# Nanobody edits against an IrrE N-terminal-like domain-containing protein

Target: MKLREIKYKNKVIKVKFKDIEDYAVYHYNDNLLTIRKGLTKRILGRTLFHEIFHIIMTLNDFKVAPHGEERVAELTEEYYSILLNNKILRNTIIRCFKV

Starting nanobody (numbered sequentially): QVQLQESGGGLVQPGGSLRLSCTASESIFNFSEIGWYRQISGKERELVARINVRTNKIDYSDSVKGRFTITRDNTKNTVYLQMNSLKRGDTAVYYCNAIKRFGFFVLDIWGQGTQVTVSS

Co-folded model of the target and the binder:
Amino acid sequence: MKLREIKYKNKVIKVKFKDIEDYAVYHYNDNLLTIRKGLTKRILGRTLFHEIFHIIMTLNDFKVAPHGEERVAELTEEYYSILLNNKILRNTIIRCFKV
Amino acid sequence: QVQLQESGGGLVQPGGSLRLSCTASESIFNFSEIGWYRQISGKERELVARINVRTNKIDYSDSVKGRFTITRDNTKNTVYLQMNSLKRGDTAVYYCNAIKRFGFFVLDIWGQGTQVTVSS
């Protein structure tokens, strides 16, 4: 496993892989993301998408009802899928963020 | 930022009572679980009492059952732990803990802890 940290604004979230019951636990006070060992590639990708989304929501104090937050996380996955399946779109967006 | 702030710890004689408060920086309804853990010196942190926010089901550890009561005041974003019939073995740092659960995706949040000392 090569993922060791995630940079977000002025924070560095440490990442560790462990034998845990859940797919992932974000330890808010330690700025630590623990991920379950042995997840399949698809489950790991889904886990990272959902957990990072919920971390971003929590770190920005952006609060919605729990069902609504999960619905927005699902829509964020759909947005990423559009980027994955549309190379010209993805590259255009990347070029626009480069100054 | 998400905060859990405990208060109400202190020194008390055996048989005495204390009431701990944990005030959250957001609505209790935004959590899946909220409650109290404690760490007795030289031991691992252990469950004391926990509320499932949606169902209102309460779990107590066997060591405190019948002596401690957890309650919530949603209008104050506060959870209380009423500790009665305190024993020297209840001496510990008491931590408020809250969980946001999205299936197998979990966010785990702790307060800083408050010391409870039971001594004559």
């Amino acid at each position: 496993m090569k993922l060791r940290e995630i940079k977000y604004k002025n924070k560095v979230i440490k990442v560790k892989f462990k034998d845990i019951e859940d797919y992932a636990v974000y330890h808010y006070n330690d700025n630590l993301l623990t991920i379950r060992k042995g997840l399949t590639k698809r489950i790991l990708g889904r886990t990272l998408f959902h957990e990072i989304f919920h971390i971003i929501m929590t770190l920005n104090d952006f609060k919605v009802a729990p069902h609504g937050e999960e619905r927005v996380a699902e829509l964020t996955e759909e947005y990423y899928s559009i980027l994955l399946n549309n190379k010209i779109l993805r590259n255009t967006i990347i070029r626009c963020f480069k100054v | 930022q998400v905060q859990l702030q405990e208060s109400g710890g202190g020194l008390v004689q055996p048989g005495g009572s204390l009431r701990l408060s944990c005030t959250a920086s957001e609505s209790i309804f935004n959590f899946s679980e909220i409650g109290w853990y404690r760490q007795i010196s030289g031991k691992e942190r252990e469950l004391v009492a926990r509320i499932n926010v949606r169902t209102n089901k309460i779990d107590y550890s066997d060591s405190v059952k019948g002596r401690f009561t957890i309650t919530r005041d949603n209008t104050k974003n506060t959870v209380y732990l009423q500790m009665n019939s305190l024993k020297r073995g209840d001496t510990a740092v008491y931590y408020c803990n809250a969980i946001k659960r999205f299936g197998f995706f979990v966010l785990d949040i702790w307060g800083q802890g408050t010391q409870v000392t039971v001594s004559s």

All structures and binding effects are computed estimates, yet to be confirmed by experiment.

## F104Q + V106Y

In the binder's CDR3, Phe104 lay against target Tyr23 and made backbone hydrogen bonds with Tyr23 and Ala24. Val106 touched target Asp22 and Val25 and paired with the Ala24 and Tyr26 backbone. Predicted affinity was essentially unchanged, and the starting design remained the baseline. Gln104 lost the Ala24 bond, Tyr106 kept valine's contacts, and binder Phe105 shifted. Strand pairing relies on main-chain atoms, which may explain this tolerance.

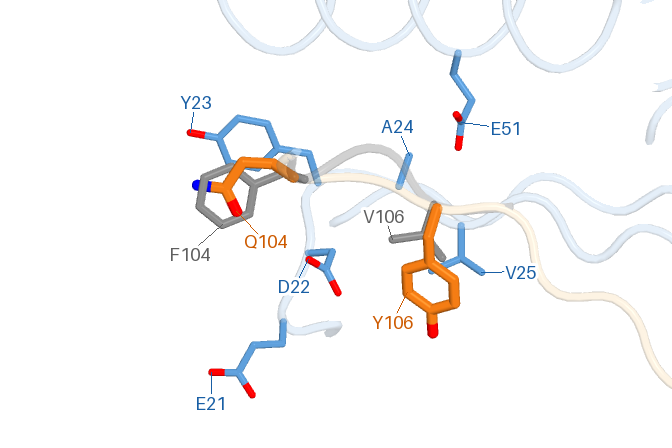
F104Q and V106Y near target Asp22 to Val25, with old side chains gray, new ones orange and target residues blue. Only one of the repeated predictions is pictured each time, with dashes for its possible hydrogen bonds; a bond that most other predictions lack is treated as absent in the text.

## R101K + I109D

Binder Arg101 formed a salt bridge with target Asp22, while Ile109 rested on target Tyr28. The mutant was predicted to destabilize the complex severely and was discarded. No reliable binding mode emerged. Lysine keeps the charge but has less reach, and aspartate is a poor partner for an aromatic face; either could have mattered.

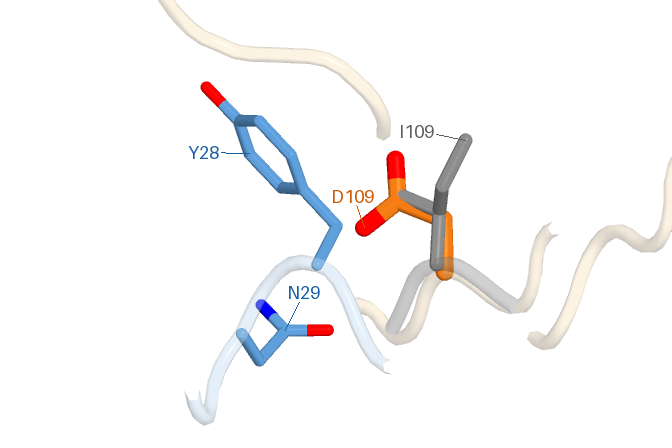
I109D beside target Tyr28 and Asn29.

## F102W + F104Q

The binder's Phe102 sat against target His54, Pro66, Glu69 and Glu70, and Phe104 against Tyr23. Predicted affinity was higher, making this mutant the baseline. Trp102 retained those neighbors and hydrogen-bonded to the Pro66 backbone, while Gln104 preserved the strand pairing. Binder Asp108 also gained a bond to target His27, although Leu107 left His54. The larger indole, with its donor NH, plausibly helped, but was not tested alone.

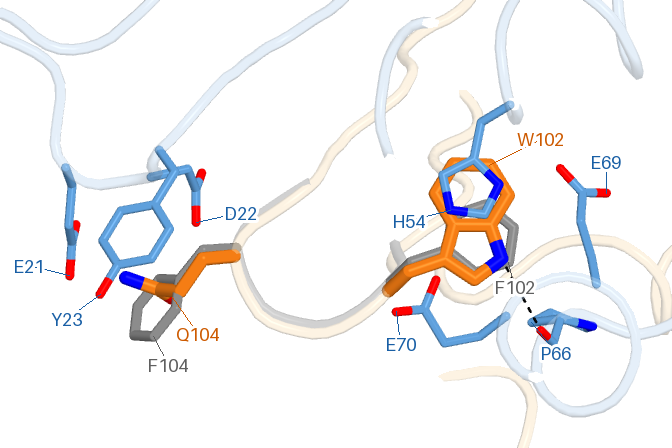
F102W and F104Q with target Tyr23, His54, Pro66, Glu69 and Glu70.

## R101Y + I109Q

These edits replaced the binder's Arg101, paired with target Asp22, and Ile109, lying on Tyr28. The modelled interaction became much weaker, so neither was kept. Tyr101 found no lasting partner. Gln109 still touched Tyr28, but binder Gln3 replaced Val2 at that ring. Losing the salt bridge and making a hydrophobic contact polar probably outweighed the new contacts.

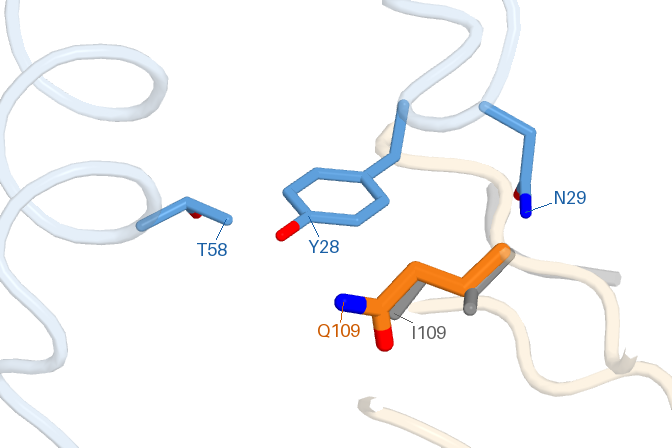
I109Q near target Tyr28, Asn29 and Thr58.

## F105Y + D108T

Binder Phe105 contacted target Tyr23, Thr47 and His50. Asp108 paired with the target backbone at Tyr26 and Tyr28 and hydrogen-bonded to His27. The modelled interface improved, and both edits entered the baseline. Tyr105 exchanged Tyr23 for Glu70, while Thr108 kept the pairing and settled against Val25 and His27. Threonine's branched side chain favors strands, and tyrosine may suit the partly polar helical surface.

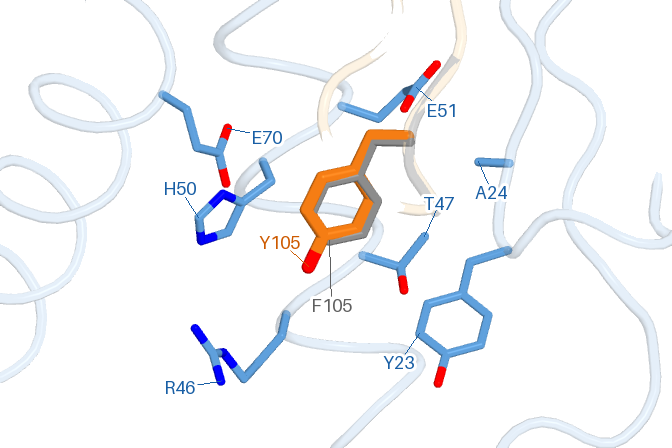
F105Y among target Tyr23, Thr47, His50 and Glu70.

## Q104R + Y105S

On the binder, Gln104 ran alongside target Tyr23 and Ala24, and Tyr105 met Thr47, His50 and Glu70. The pair was predicted to diminish binding and was dropped. Arg104 maintained the backbone bonds but brought positive charge near target Arg36. Ser105 hydrogen-bonded to Glu51 while giving up the ring's contacts. Both repulsion and lost packing were plausible costs.

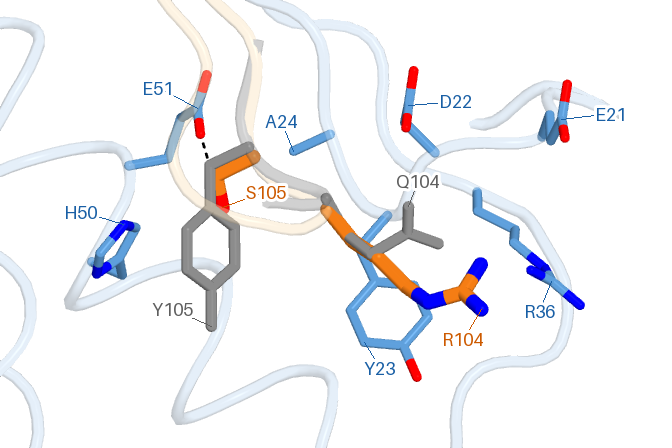
Q104R and Y105S near target Tyr23, Arg36, His50 and Glu51.

## G103N + Y105S

Binder Gly103 only grazed target Asp22, whereas Tyr105 leaned on Thr47, His50 and Glu70. Predicted affinity was far lower, leaving the baseline in place. Asn103 hydrogen-bonded to target Glu70 and Ser105 to Glu51, but binder Val106 lost Val25. The polar bonds apparently could not replace aromatic packing, and removing glycine may also have strained the loop.

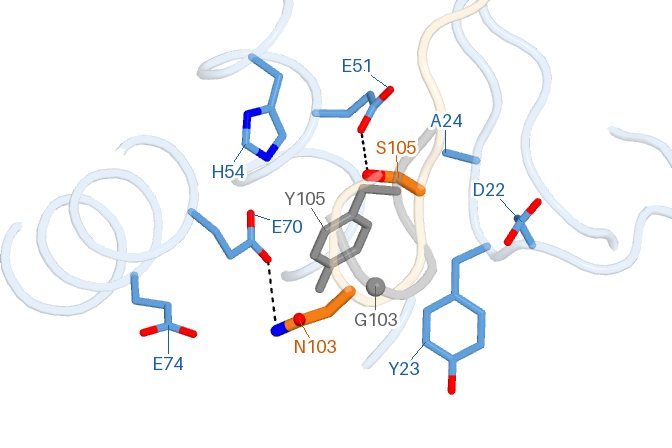
G103N and Y105S with target Asp22, Ala24, Glu51 and Glu70.

## E26K + T108Y

Glu26, in the binder's CDR1, touched target Lys63, and Thr108 lay against Val25 and His27. The modelled interface deteriorated sharply, and the mutant was set aside. Lys26 contacted target Asp61 instead, perhaps repelled by Lys63. Tyr108 kept the backbone pairing but lost His27, suggesting that a large ring fitted this strand position poorly.

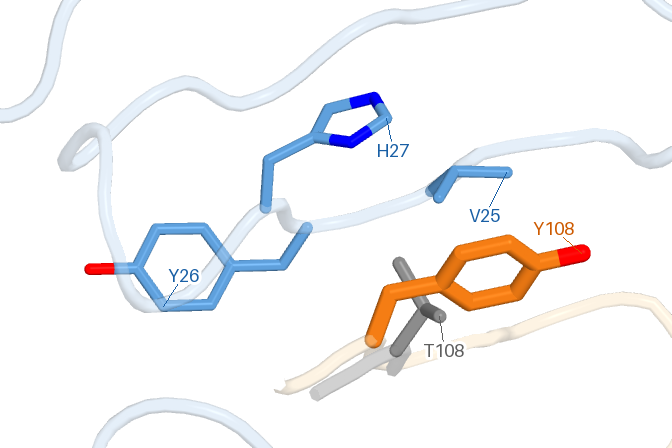
T108Y beside target Val25, Tyr26 and His27.

## W102Y + T108H

In the baseline, binder Trp102 contacted target His54, Glu69 and Glu70, with Thr108 on Val25 and His27. Together the edits were predicted to destabilize the complex greatly, and neither was retained. Tyr102 nevertheless hydrogen-bonded to Glu69 and touched Pro66, and binder Leu107 gained packing. His108, like Tyr108, lost target His27, but the contacts did not account for so large a decline.

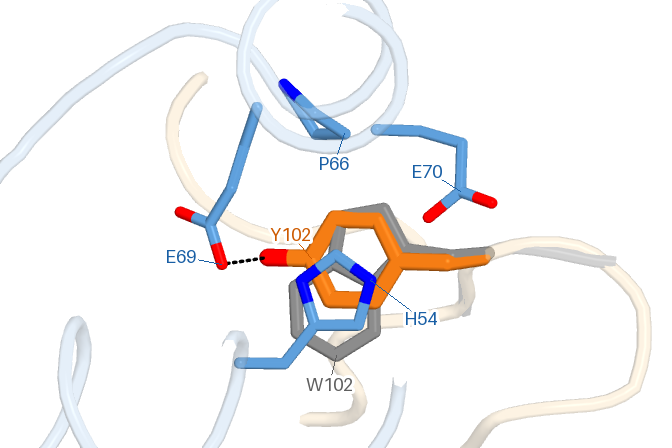
W102Y among target His54, Pro66, Glu69 and Glu70.

## K100L + I109W

The binder's Lys100 made only marginal contact with target Thr58, and Ile109 sat on Tyr28. Binding was predicted to diminish drastically, so the baseline stood. The mutant could not be placed with confidence. Tryptophan may have been too bulky beside Tyr28, though removal of the lysine could equally have contributed.

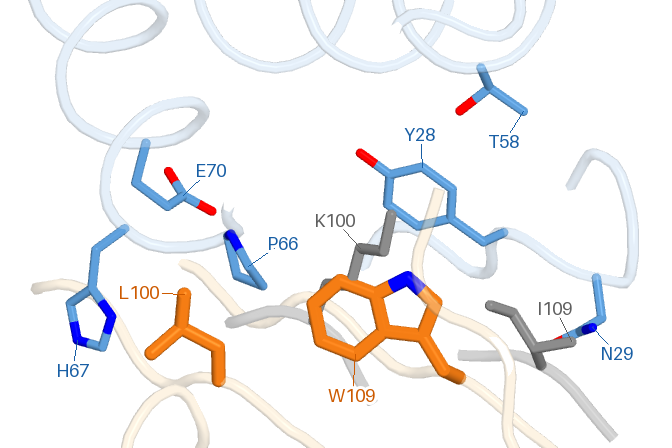
K100L and I109W near target Tyr28, Thr58 and Pro66.

## E26I + F29Y

Within CDR1, binder Glu26 touched target Lys63 and Phe29 brushed Pro66. The modelled interaction weakened, and the edits were not adopted. Ile26 had no persistent target contact, while Tyr29 remained peripheral. Loss of an acidic side chain beside Lys63 was the more apparent explanation.

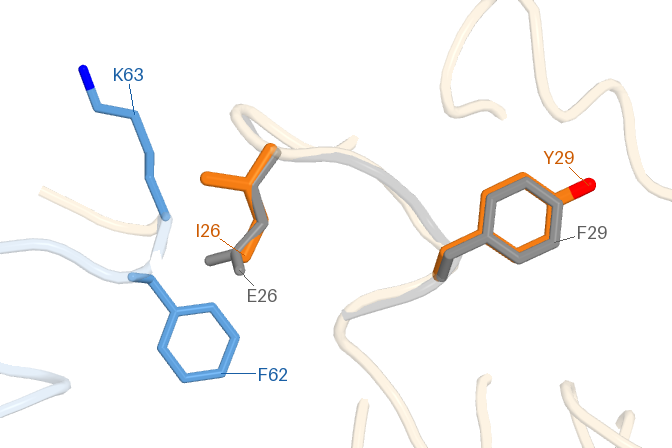
E26I and F29Y near target Phe62 and Lys63.

## F29G + Y105K

Binder Phe29 scarcely reached target Pro66, while Tyr105 rested against Thr47, His50 and Glu70. This mutant had much lower predicted affinity and was abandoned. Its orientation on the target was uncertain. Flexible, charged lysine probably could not reproduce the ring's packing, and glycine may have loosened CDR1.

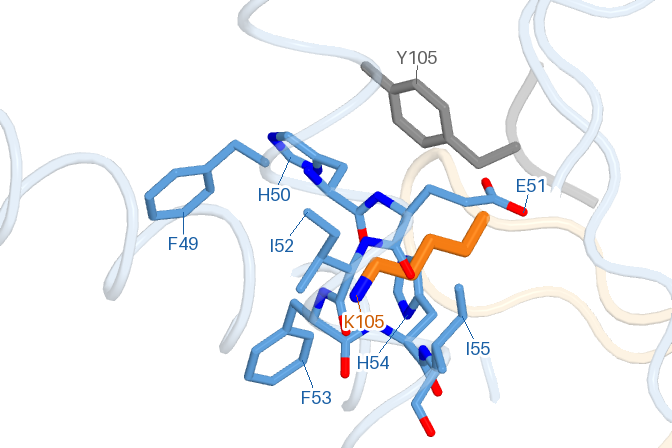
Y105K, superimposed on the baseline pose, near target His50, Glu51 and His54.

## L107I + I109V

Leu107 of the binder contacted target Tyr26 and Thr58, and Ile109 contacted Tyr28. The edits were predicted to boost binding and became part of the baseline. Ile107 additionally reached His54 and Ile55, while Val109 stayed on Tyr28. Binder Tyr105 gained target His54 and the Val106 backbone bonded to Glu51, although binder Glu26 approached the like-charged Asp61. These β-branched residues probably seated the strand more snugly against the neighboring helix.

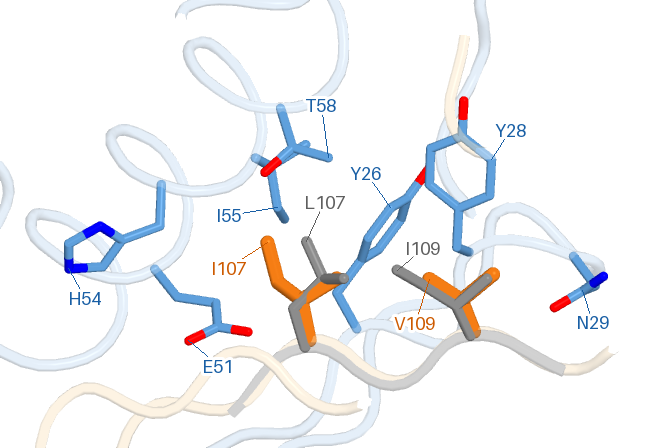
L107I and I109V with target Tyr26, Tyr28, His54, Ile55 and Thr58.

## F29L + V106D

Binder Phe29 now had no consistent target contact. Val106 touched target Asp22 and Val25, and its backbone bonded to Ala24, Tyr26 and Glu51. The modelled interface deteriorated markedly, and both edits were rejected. No dependable pose was obtained. Asp106 would put negative charge near target Asp22 and Glu51, a likely penalty, while Leu29 might have altered CDR1 packing.

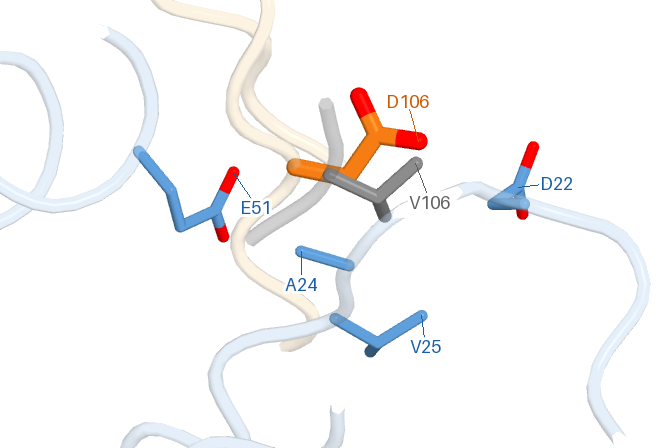
V106D, superimposed on the baseline pose, near target Asp22, Val25 and Glu51.

## V106P + V109Q

The binder's Val106 paired with target Ala24 and Tyr26, and Val109 lay on Tyr28. The modelled interaction was far weaker, so both valines stayed. Pro106 lost the Ala24 and Glu51 bonds and the Val25 contact, consistent with proline lacking a backbone NH. Gln109 still touched Tyr28, but binder Val2 again left that ring.

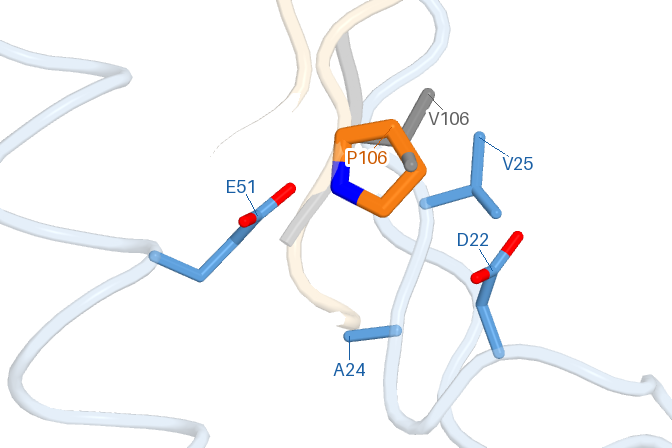
V106P with target Asp22, Ala24, Val25 and Glu51.

## Y105P + V106G

Binder Tyr105 contacted target Thr47, His50, His54 and Glu70, while Val106 paired with the target strand. Predicted affinity fell steeply, and the baseline was kept. The complex had no well-defined arrangement. The edits removed most of the side-chain bulk here, and both residues tend to disrupt strands.

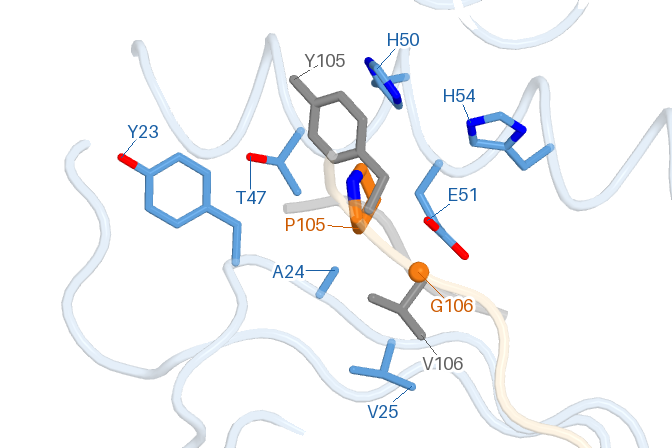
Y105P and V106G near target Ala24, Val25, Thr47, His50 and His54.

## N30S + V109E

Asn30 in the binder's CDR1 touched target Lys63, and Val109 rested on Tyr28. The mutant was predicted to destabilize the complex substantially and was not carried forward. It yielded no trustworthy pose. Glutamate, like aspartate earlier, probably suited the Tyr28 ring poorly, although shortening residue 30 could also have mattered.

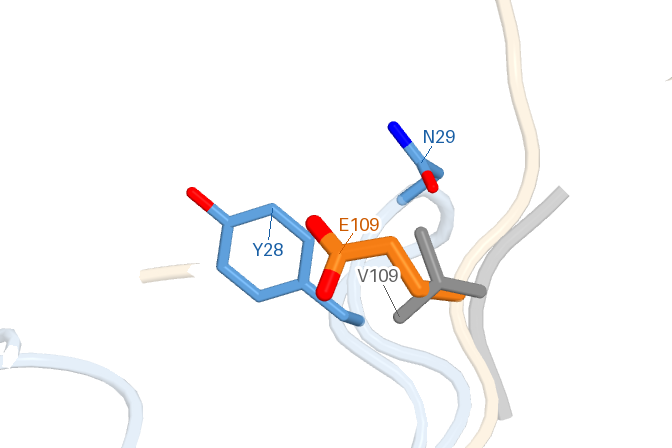
V109E beside target Tyr28 and Asn29.

## F102W + F104Q + F105Y + L107I + D108T + I109V

The best design overall combined these CDR3 edits. Its predicted affinity was far higher than that of the starting nanobody, and its interface was modelled with confidence.

Final sequence: QVQLQESGGGLVQPGGSLRLSCTASESIFNFSEIGWYRQISGKERELVARINVRTNKIDYSDSVKGRFTITRDNTKNTVYLQMNSLKRGDTAVYYCNAIKRWGQYVITVWGQGTQVTVSS

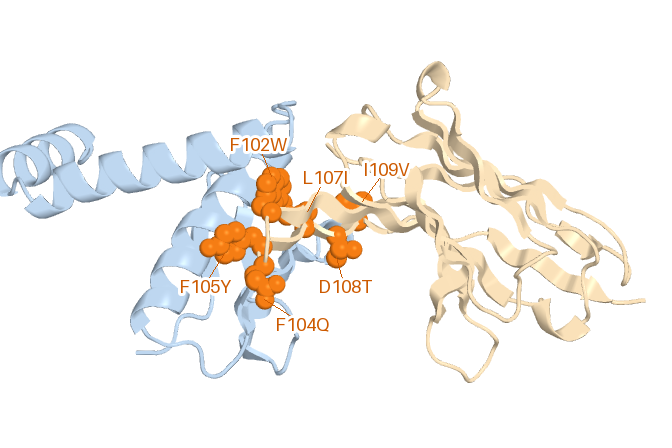
The final complex, with the target pale blue, the binder pale orange and side chains differing from the start as orange spheres.

## What the predictions favor

The predictions favored a CDR3 whose residues 104 to 108 pair as a strand with target Tyr23 to Tyr28. Because edits came in pairs, individual preferences remain inferences.

Against the target helices, the preferred binder residues were aromatic Trp102, by His54, Glu69 and Glu70, and Tyr105, by Thr47 and His50. Along the strand, the models favored β-branched side chains: Ile107 against target Tyr26, Ile55 and Thr58, Thr108 against Val25 and His27, and Val109 against Tyr28. Position 106 accepted valine or tyrosine, and 104 phenylalanine or glutamine. Binder Arg101 and Glu26 appeared worth keeping opposite target Asp22 and Lys63, respectively, as did Gly103 in the loop.

Changes to avoid, judging by predicted binding, included proline or glycine within the paired strand, arginine at 104, serine or lysine at 105, aspartate at 106, rings at 108, and polar, acidic or very bulky residues at 109. New hydrogen bonds did not appear to compensate for lost packing.